# Fitting a nanobody to the tyrosine-rich face of a YdhG-like protein

The site on this YdhG-like domain-containing protein poses a mixed chemical problem. Tyrosines, prolines and a methionine offer surface for hydrophobic packing, but among them lie lysines, small polar side chains and loop backbone. A binder has to cover the nonpolar parts without taking water from polar groups that it cannot satisfy.

Target sequence: MSSTFLTVDEYIDSLSGKAKANATIVRKIIKESAPDAEEGIFYNMPGYKLNGPLVYFASYEKHIGFYPTPSGIETFKRELAIYKSAKGSVQFPLSKPMPLKLISKIVKFRVKDNLRLRVSPS

Starting nanobody (VHH) sequence: QVQLVESGGGLVQSGDSLRLSCTASGRISDFLMMGWYRQAPGKRRELVADIFSDGDIHYADSVKGRFTISRDNTKDTVYLQMNSLKPEDTAVYYCNAVDFDLRPDYWGKGTQVTVSS

Predicted complex (target, then binder):
Amino acid sequence: MSSTFLTVDEYIDSLSGKAKANATIVRKIIKESAPDAEEGIFYNMPGYKLNGPLVYFASYEKHIGFYPTPSGIETFKRELAIYKSAKGSVQFPLSKPMPLKLISKIVKFRVKDNLRLRVSPS
Amino acid sequence: QVQLVESGGGLVQSGDSLRLSCTASGRISDFLMMGWYRQAPGKRRELVADIFSDGDIHYADSVKGRFTISRDNTKDTVYLQMNSLKPEDTAVYYCNAVDFDLRPDYWGKGTQVTVSS
């Protein structure tokens, strides 16, 4: 699939202001939480793969969209209750600090979930 | 297996409007996102607009303010309203859908849009 951006660096360079600052921080916490994940652009947004799709994010005018798949949303649904969320998506407003500890928890869960499927299909 | 069928393309003059439709053989509520890409001869396929199940929307800078993406879950259809068309909008427009696990994606066969000066 073709995209407008080739790298996450290009994606972040296209942003400005709060969107750029917050996307940069979200990228950093994802990479720290999943250091073995492949970073790239998928569907014209930053994405991370480790034994399949892991987490993705995108920048919008007033929030960061975070896409940790339905298992990531459902597992952390109590902690995500203060945010607008749906089946596989959650919105983090740019007007508030990014919940970095929660993002790290979700990413680490997704790492364990993906690696569990690699080892045991039961 | 989901099929995506685009319609509404054609030949128009600069300044005209067109509305593209993409109808899915399954429920569009089963996708994380759907969108429109376009490819002009000799160019890379580029994102035009996408719409997420939570209502988030992106537009390419080149179409912002002129194009509007929308969806109707009851008809399993995504639309692209294209206003103030320009010759540089000439391309094949492809519908795309991506499931919630971001693993398989689906593409339509495309519909031609030609904008004469």
């Amino acid at each position: 699939m073709s995209s407008t951006f080739l790298t996450v660096d290009e994606y972040i360079d296209s942003l400005s202001g709060k969107a750029k600052a917050n996307a940069t921080i979200v990228r950093k916490i994802i990479k720290e939480s999943a250091p073995d994940a492949e970073e790239g652009i998928f569907y014209n947004m930053p994405g991370y793969k480790l034994n399949g799709p892991l987490v993705y994010f995108a920048s919008y005018e007033k929030h960061i969209g975070f896409y940790p798949t339905p298992s990531g949303i459902e597992t952390f649904k109590r902690e995500l209750a203060i945010y607008k969320s749906a089946k596989g998506s959650v919105q983090f407003p740019l007007s508030k600090p990014m919940p970095l500890k929660l993002i790290s928890k979700i990413v680490k869960f997704r790492v364990k979930d993906n690696l569990r499927l690699r080892v045991s299909p039961s | 297996q989901v099929q995506l069928v685009e319609s509404g393309g054609g030949l128009v003059q600069s300044g005209d409007s067109l509305r593209l439709s993409c109808t899915a053989s399954g429920r569009i509520s089963d996708f994380l996102m759907m969108g429109w890409y376009r490819q002009a001869p000799g160019k890379r396929r580029e994102l035009v607009a996408d719409i997420f199940s939570d209502g988030d929307i992106h537009y390419a800078d080149s179409v912002k303010g002129r194009f509007t993406i929308s969806r109707d879950n009851t008809k399993d259809t995504v639309y692209l309203q294209m206003n103030s068309l320009k010759p540089e909008d000439t391309a094949v427009y492809y519908c795309n859908a991506v499931d919630f696990d971001l693993r398989p994606d689906y593409w339509g066969k495309g519909t031609q849009v030609t904008v004469s000066s």

All structures and outcomes here are computed by comparing predicted complexes, and none is measured. Numbering runs sequentially along each chain and follows no antibody scheme. Each candidate is made from the best design so far, called the working design, and is judged against it.

## F100L

Binder F100, in CDR3, rests against target P70 and K87. The F100L substitution is predicted to be neutral for affinity and is not kept. Leucine reaches the same two residues, which suggests that this contact does not require an aromatic ring.

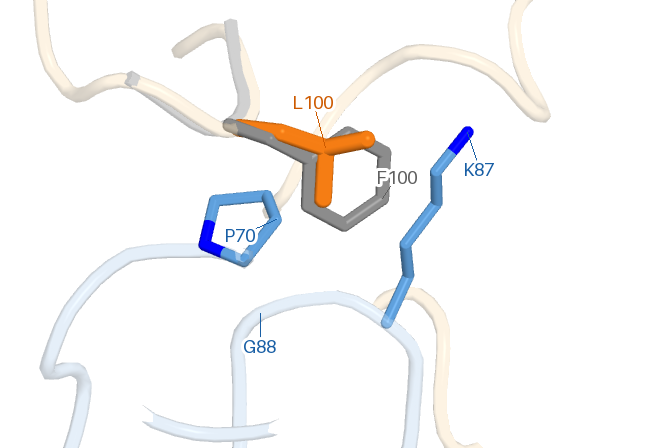
F100L beside target P70, K87 and G88, with the old side chain in gray, the new one in orange and target residues in blue. Throughout, dashed lines are the polar contacts of just the one model drawn; the description keeps to bonds found in a majority of the models.

## L102V + R103I

In CDR3, L102 lies against target Y43, P53 and Y56, while R103 also touches P53. The predicted outcome of L102V + R103I is a large loss of binding, so the working design stands. I103 still meets P53, but V102 only grazes Y43, and binder M33 and L47 lose their contacts. Valine may be too short to fill leucine's place, although the two edits cannot be separated here.

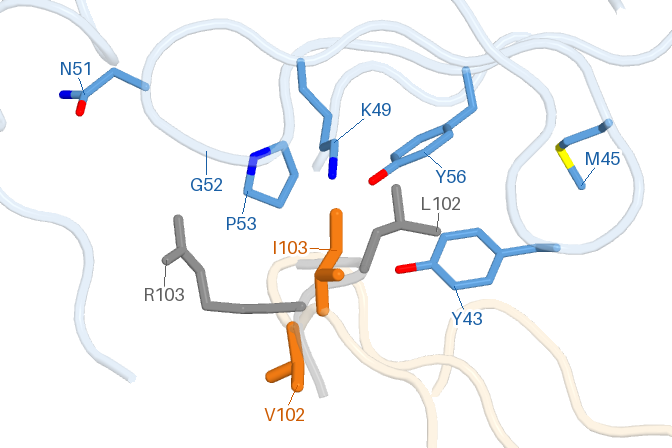
L102V + R103I with target Y43, K49, P53 and Y56.

## S53D + F100E

S53, in CDR2, has no steady partner on the target, and F100 leans on target P70 and K87. Between the working design and S53D + F100E, the better predicted binder is the candidate, and both edits carry forward.

D53 now touches target A86 and hydrogen-bonds to S89 and the G88 backbone. E100 keeps the old contacts and also bonds to the G88 backbone, while binder L32 settles against that glycine. Carboxylates plausibly suit a loop that offers hydrogen-bond donors beside a lysine, but neither edit can take the credit alone.

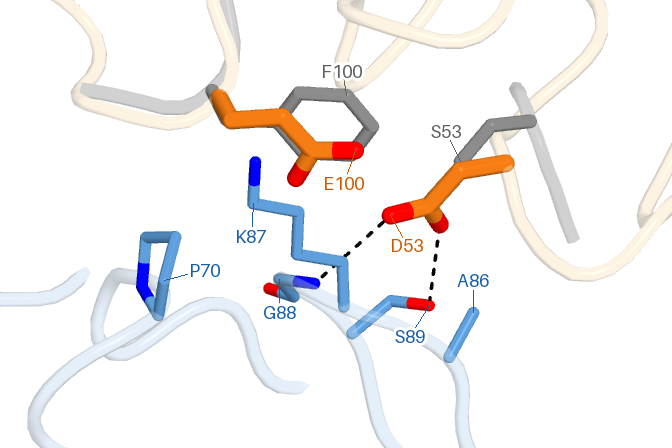
S53D + F100E with target P70 and the loop from A86 to S89.

## R103E

In the working design, R103 of CDR3 only brushes target Y43 and P53. I'd call R103E a predicted winner for binding, and it joins the working design. E103 forms a salt bridge with target K49 and rests on P53. Its neighbour L102 trades packing against target Y43 for V55 and T69. The likely reason for the gain is that a positive charge near a lysine becomes a complementary negative one.

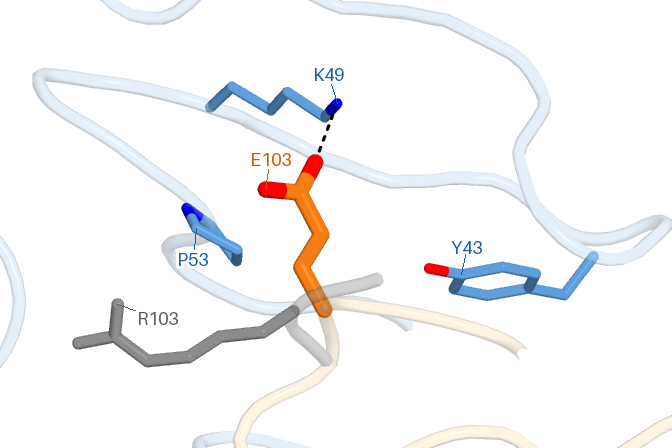
R103E with target Y43, K49 and P53.

## L32P + L102V

L32, in CDR1, touches target Y67 and G88. L102 nestles among target P53, V55, Y56 and T69, and its backbone hydrogen-bonds to Y43. Computed against the working design, L32P + L102V is strongly negative for binding and is dropped. The candidate cannot be placed reliably on the target, so there are no new contacts to interpret. Proline may distort CDR1, and valine may underfill the space at 102.

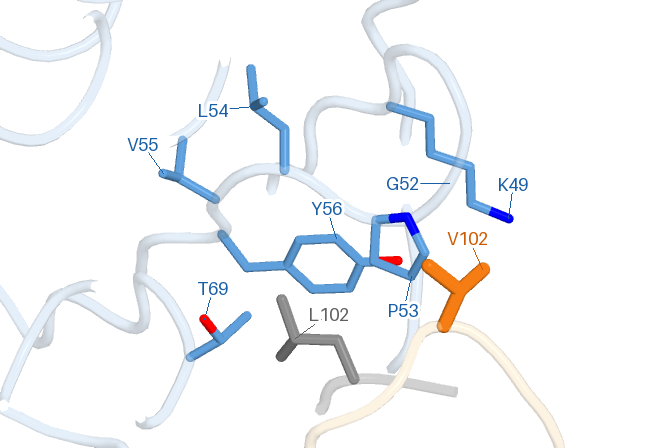
L102V, with the candidate laid onto the working design's pose, near target P53, V55, Y56 and T69.

## D54W

D54, in CDR2, hydrogen-bonds to target S89 and Q91. The binder bearing D54W is predicted to hold the target far less well than the working design and is set aside. Tryptophan lies against target A86 and S89 but makes neither bond, and binder D53 loses its hold on A86 and the G88 backbone. The bulky ring appears to disrupt a polar network, which new packing elsewhere does not make up for.

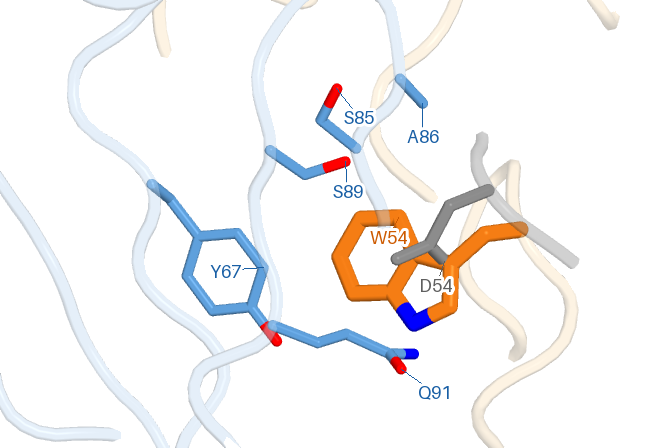
D54W with target Y67, A86, S89 and Q91.

## D53Y + L102R

Binder D53 touches target A86 and bonds to G88 and S89, while L102 occupies the patch around target P53 and Y56. The D53Y + L102R substitutions sharply reduce predicted affinity, and neither is kept. No dependable binding arrangement emerges. Removing a carboxylate from the loop and putting a charge into a largely nonpolar patch could each be costly, but both explanations are conjecture.

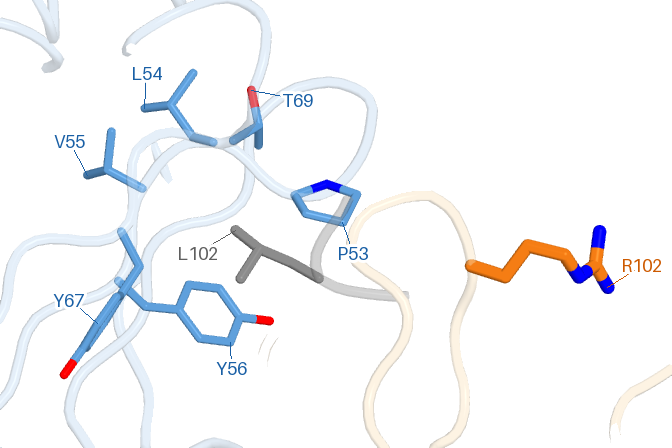
L102R, with the candidate superimposed on the working design's pose, near target P53, Y56, Y67 and T69.

## L32I

L32 of CDR1 sits against target Y67 and G88. The modelled outcome of L32I is no real change in binding, so leucine stays. Isoleucine preserves both contacts and adds target S89. The position seems to tolerate different branching in a nonpolar side chain of the same size.

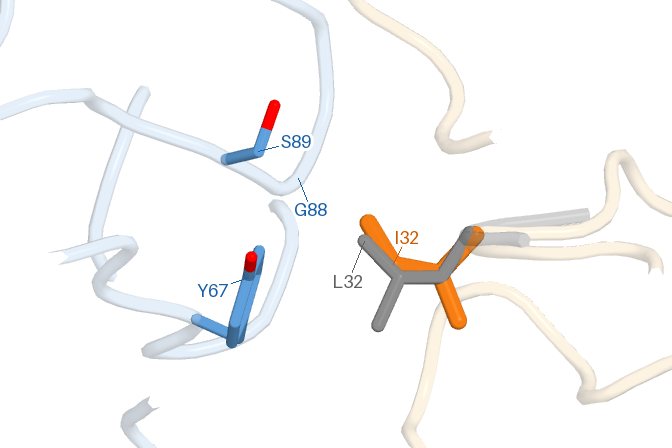
L32I with target Y67, G88 and S89.

## L102M

The L102 side chain contacts target P53, V55, Y56 and T69. Of the working design and the L102M candidate, neither is the better predicted binder, and leucine is retained. Methionine keeps P53, Y56 and the backbone bond to target Y43, and exchanges V55 and T69 for packing against Y43. A flexible hydrophobic chain of similar volume probably serves the same purpose.

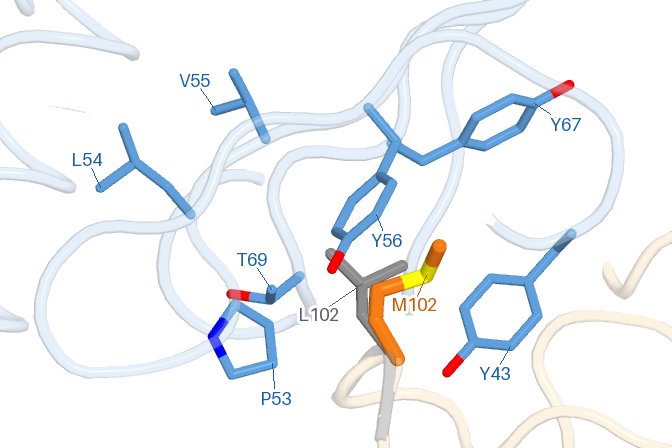
L102M with target Y43, P53, V55, Y56 and T69.

## D54Y + D105K

D54 bonds to target S89 and Q91, and D105, in CDR3, lies against target Y43. I'd call D54Y + D105K a heavy loser for predicted binding, and it goes no further.

Y54 touches S89 and Q91, but its hydrogen bond goes to target Y67, and K105 has no stable contact. Binder D53 again loses target A86 and G88. The resemblance to D54W suggests that a ring at 54 unsettles its neighbour, though the charge reversal at 105 may contribute.

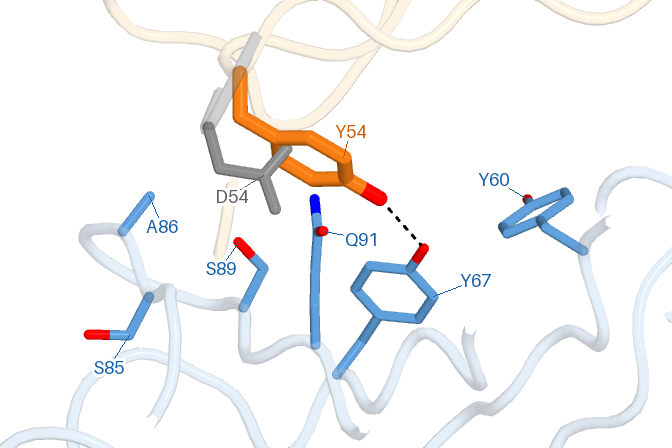
D54Y with target Y67, A86, S89 and Q91.

## H58Y

H58, in CDR2, rests on target Y60. Compared with the working design, H58Y computes as strongly negative for binding, so histidine stays. Tyrosine still meets Y60, and the only contact lost is between binder L102 and target V55. The larger ring may fit poorly, but the contacts do not explain a drop of this size.

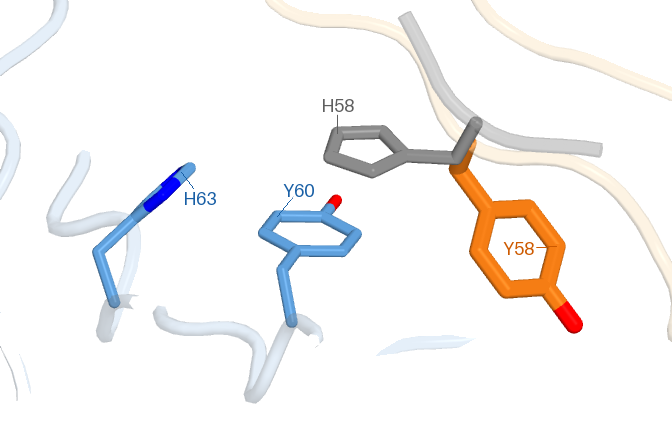
H58Y with target Y60 and H63.

## V98Q + D105A

V98 and D105, both in CDR3, touch target Y43. The binder bearing V98Q + D105A is expected to stick less well than the working design and is not adopted. Both new side chains still reach Y43, but the hydrogen bond between the binder's L102 backbone and Y43 disappears, as does that between binder D54 and target S89. One or both edits may shift how CDR3 sits around the tyrosine.

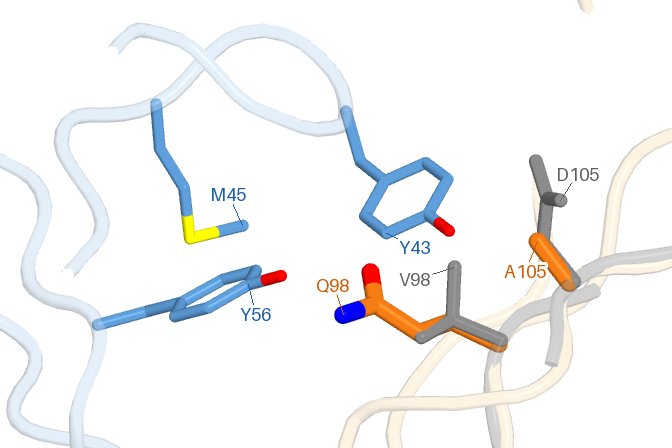
V98Q + D105A with target Y43, M45 and Y56.

## H58L + E100P

Binder H58 contacts target Y60, and E100 contacts target P70 and K87. The H58L + E100P substitutions reduce predicted affinity, leaving the working design unchanged. Both new residues keep those partners, and binder M33 and L47 even gain packing, so the contacts give no clear cause. Losing histidine's polar ring or stiffening CDR3 with proline could be responsible.

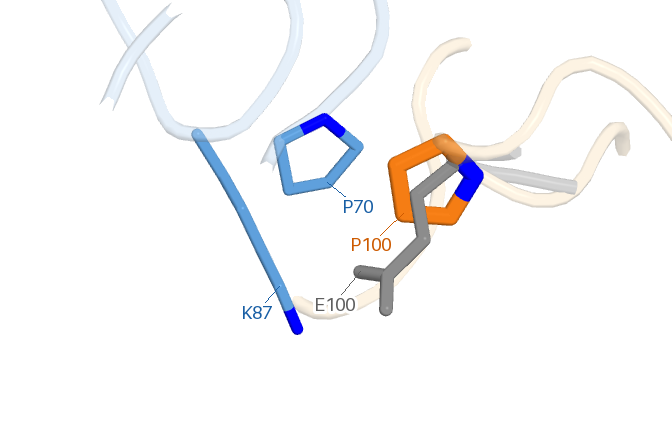
E100P with target P70 and K87.

## D101Y

D101, in CDR3, only skims target P53, T69 and P70. The predicted outcome of D101Y is essentially unchanged binding, and the edit is not kept. Tyrosine makes fuller contact with T69 and P70, while binder L102 loses target V55. These changes may offset each other, or extra surface here may simply be worth little.

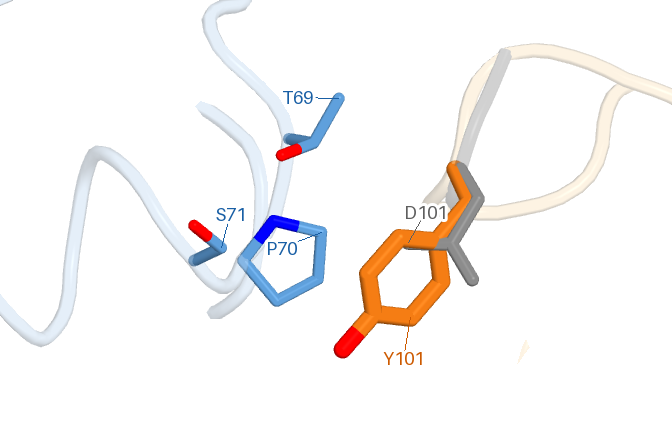
D101Y with target T69, P70 and S71.

## D56Y + V98N

Binder D56, in CDR2, hydrogen-bonds to target H63, and V98 leans on target Y43. Between the working design and D56Y + V98N, the better predicted binder is by far the working design, which stands. Neither new residue finds a steady partner, and the bond from binder D54 to target S89 also goes. Contacts fail in two separate loops, so either edit or both could be at fault.

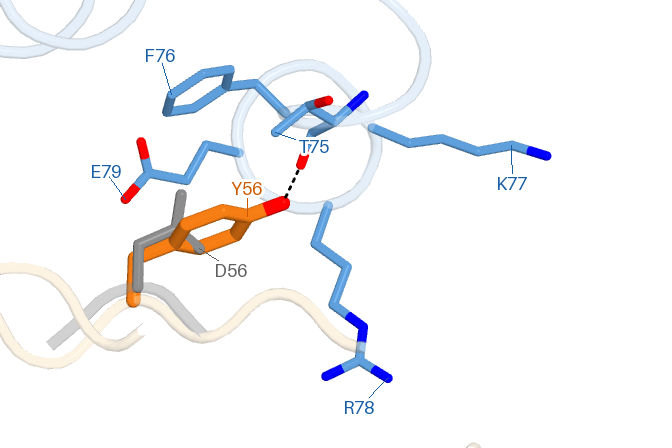
D56Y, with the old binder laid onto the new pose, beside target residues T75 to E79.

## L32Y + L102M

L32 touches target Y67 and G88, and L102 touches target P53, V55, Y56 and T69. I'd call L32Y + L102M a predicted loser by a wide margin, and it is discarded. Y32 adds target S89, as isoleucine does, and M102 makes the same contacts as it does alone. Since L102M by itself is neutral, suspicion falls on L32Y, at least in this pairing. Excess bulk is a plausible cause, though the contacts do not show it.

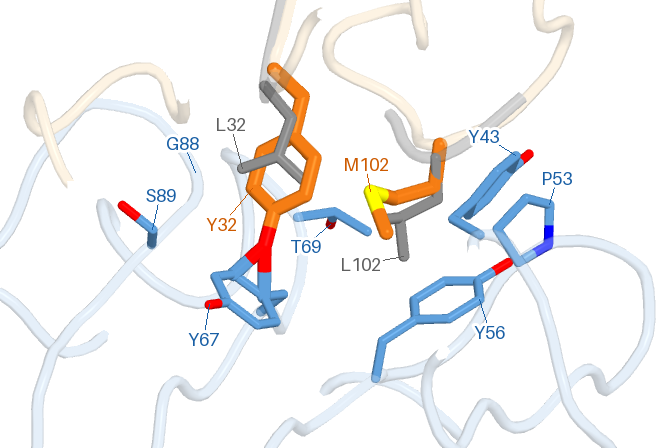
L32Y + L102M with target Y43, P53, Y56, Y67, G88 and S89.

## D56S + E100F

Binder D56 bonds to target H63, and E100 lies against target P70 and K87. Computed against the working design, D56S + E100F is positive for binding, and both edits carry forward.

S56 keeps the H63 bond, adds one to target Q91 and touches Y60. The restored F100 covers target P70, K87 and G88. Elsewhere, binder M33 meets target Y43 and framework residues E46 and L47 gain contacts at the target's N-terminus, while D54 loses its bond to target S89. Serine may fit better among the polar groups, and phenylalanine offers more packing surface, but their shares of the gain are unresolved.

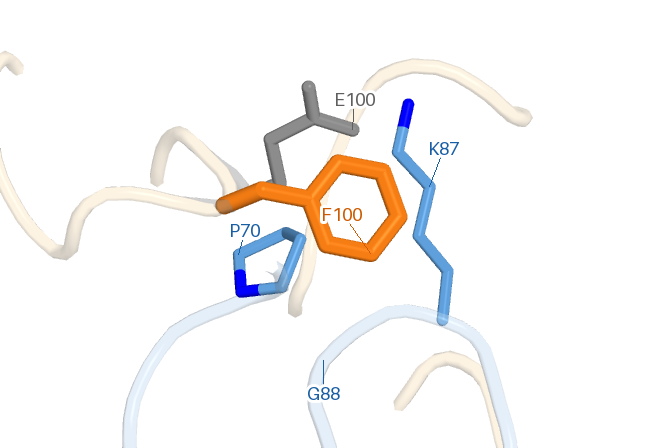
E100F with target P70, K87 and G88.

## D54E + E103D

D54 now touches target S89 and bonds to Q91, while E103 pairs with target K49 and rests on P53. The binder bearing D54E + E103D is predicted to stick less well than the working design, so neither edit is kept. E54 retains the Q91 bond and adds target S85. D103 still touches P53 but loses the salt bridge, and binder M33 and L47 also give up contacts. With both charges conserved, reach is the likely issue, although neither edit is tested alone.

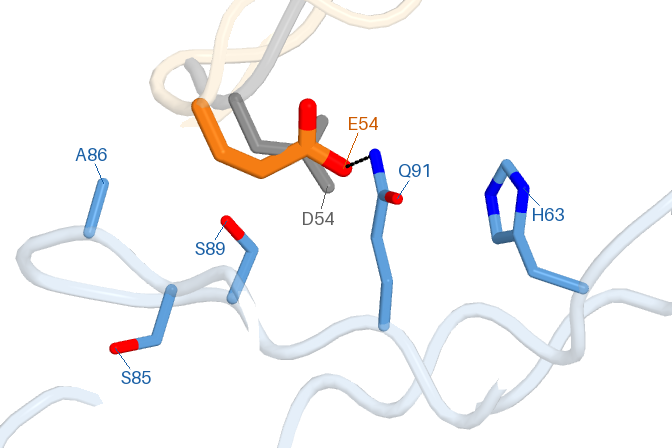
D54E with target S85, S89 and Q91.

## S53D + D56S + R103E

The best design overall comes from the D56S + E100F candidate. Because position 100 returns to phenylalanine, it differs from the start only by S53D + D56S + R103E. It is predicted to bind far better than the starting nanobody, and its interface is modelled with confidence.

Final sequence: QVQLVESGGGLVQSGDSLRLSCTASGRISDFLMMGWYRQAPGKRRELVADIFDDGSIHYADSVKGRFTISRDNTKDTVYLQMNSLKPEDTAVYYCNAVDFDLEPDYWGKGTQVTVSS

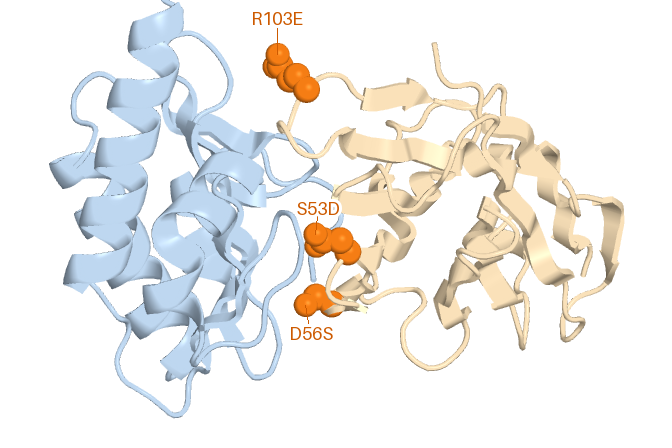
The whole final complex, with the target in pale blue, the binder in pale orange and the side chains that differ from the start as orange spheres.

## What this target wants from a binder

In CDR2, the predictions favor small polar side chains: aspartate at 53 for the target's A86 to S89 loop, aspartate at 54 for target Q91, and serine at 56 for target H63 and Q91. Support for the choices at 53 and 56 comes only from paired edits. Nearby, H58 is best left against target Y60, and the unedited F52 covers target M45, Y60 and Y67.

In CDR3, they favor glutamate at 103, long enough to reach target K49, and leucine or methionine at 102 over target P53 and Y56. V98 and D105 are worth preserving beside target Y43. Position 100 accepts phenylalanine or leucine, and position 32 in CDR1 accepts leucine or isoleucine.

The predictions argue most directly against tryptophan at 54 and tyrosine at 58. Paired edits also cast doubt on tyrosine at 32, 53, 54 or 56, proline at 32, valine or arginine at 102, and aspartate at 103. On this surface, matched charges and well-placed hydrogen bonds are expected to do more for binding than added bulk.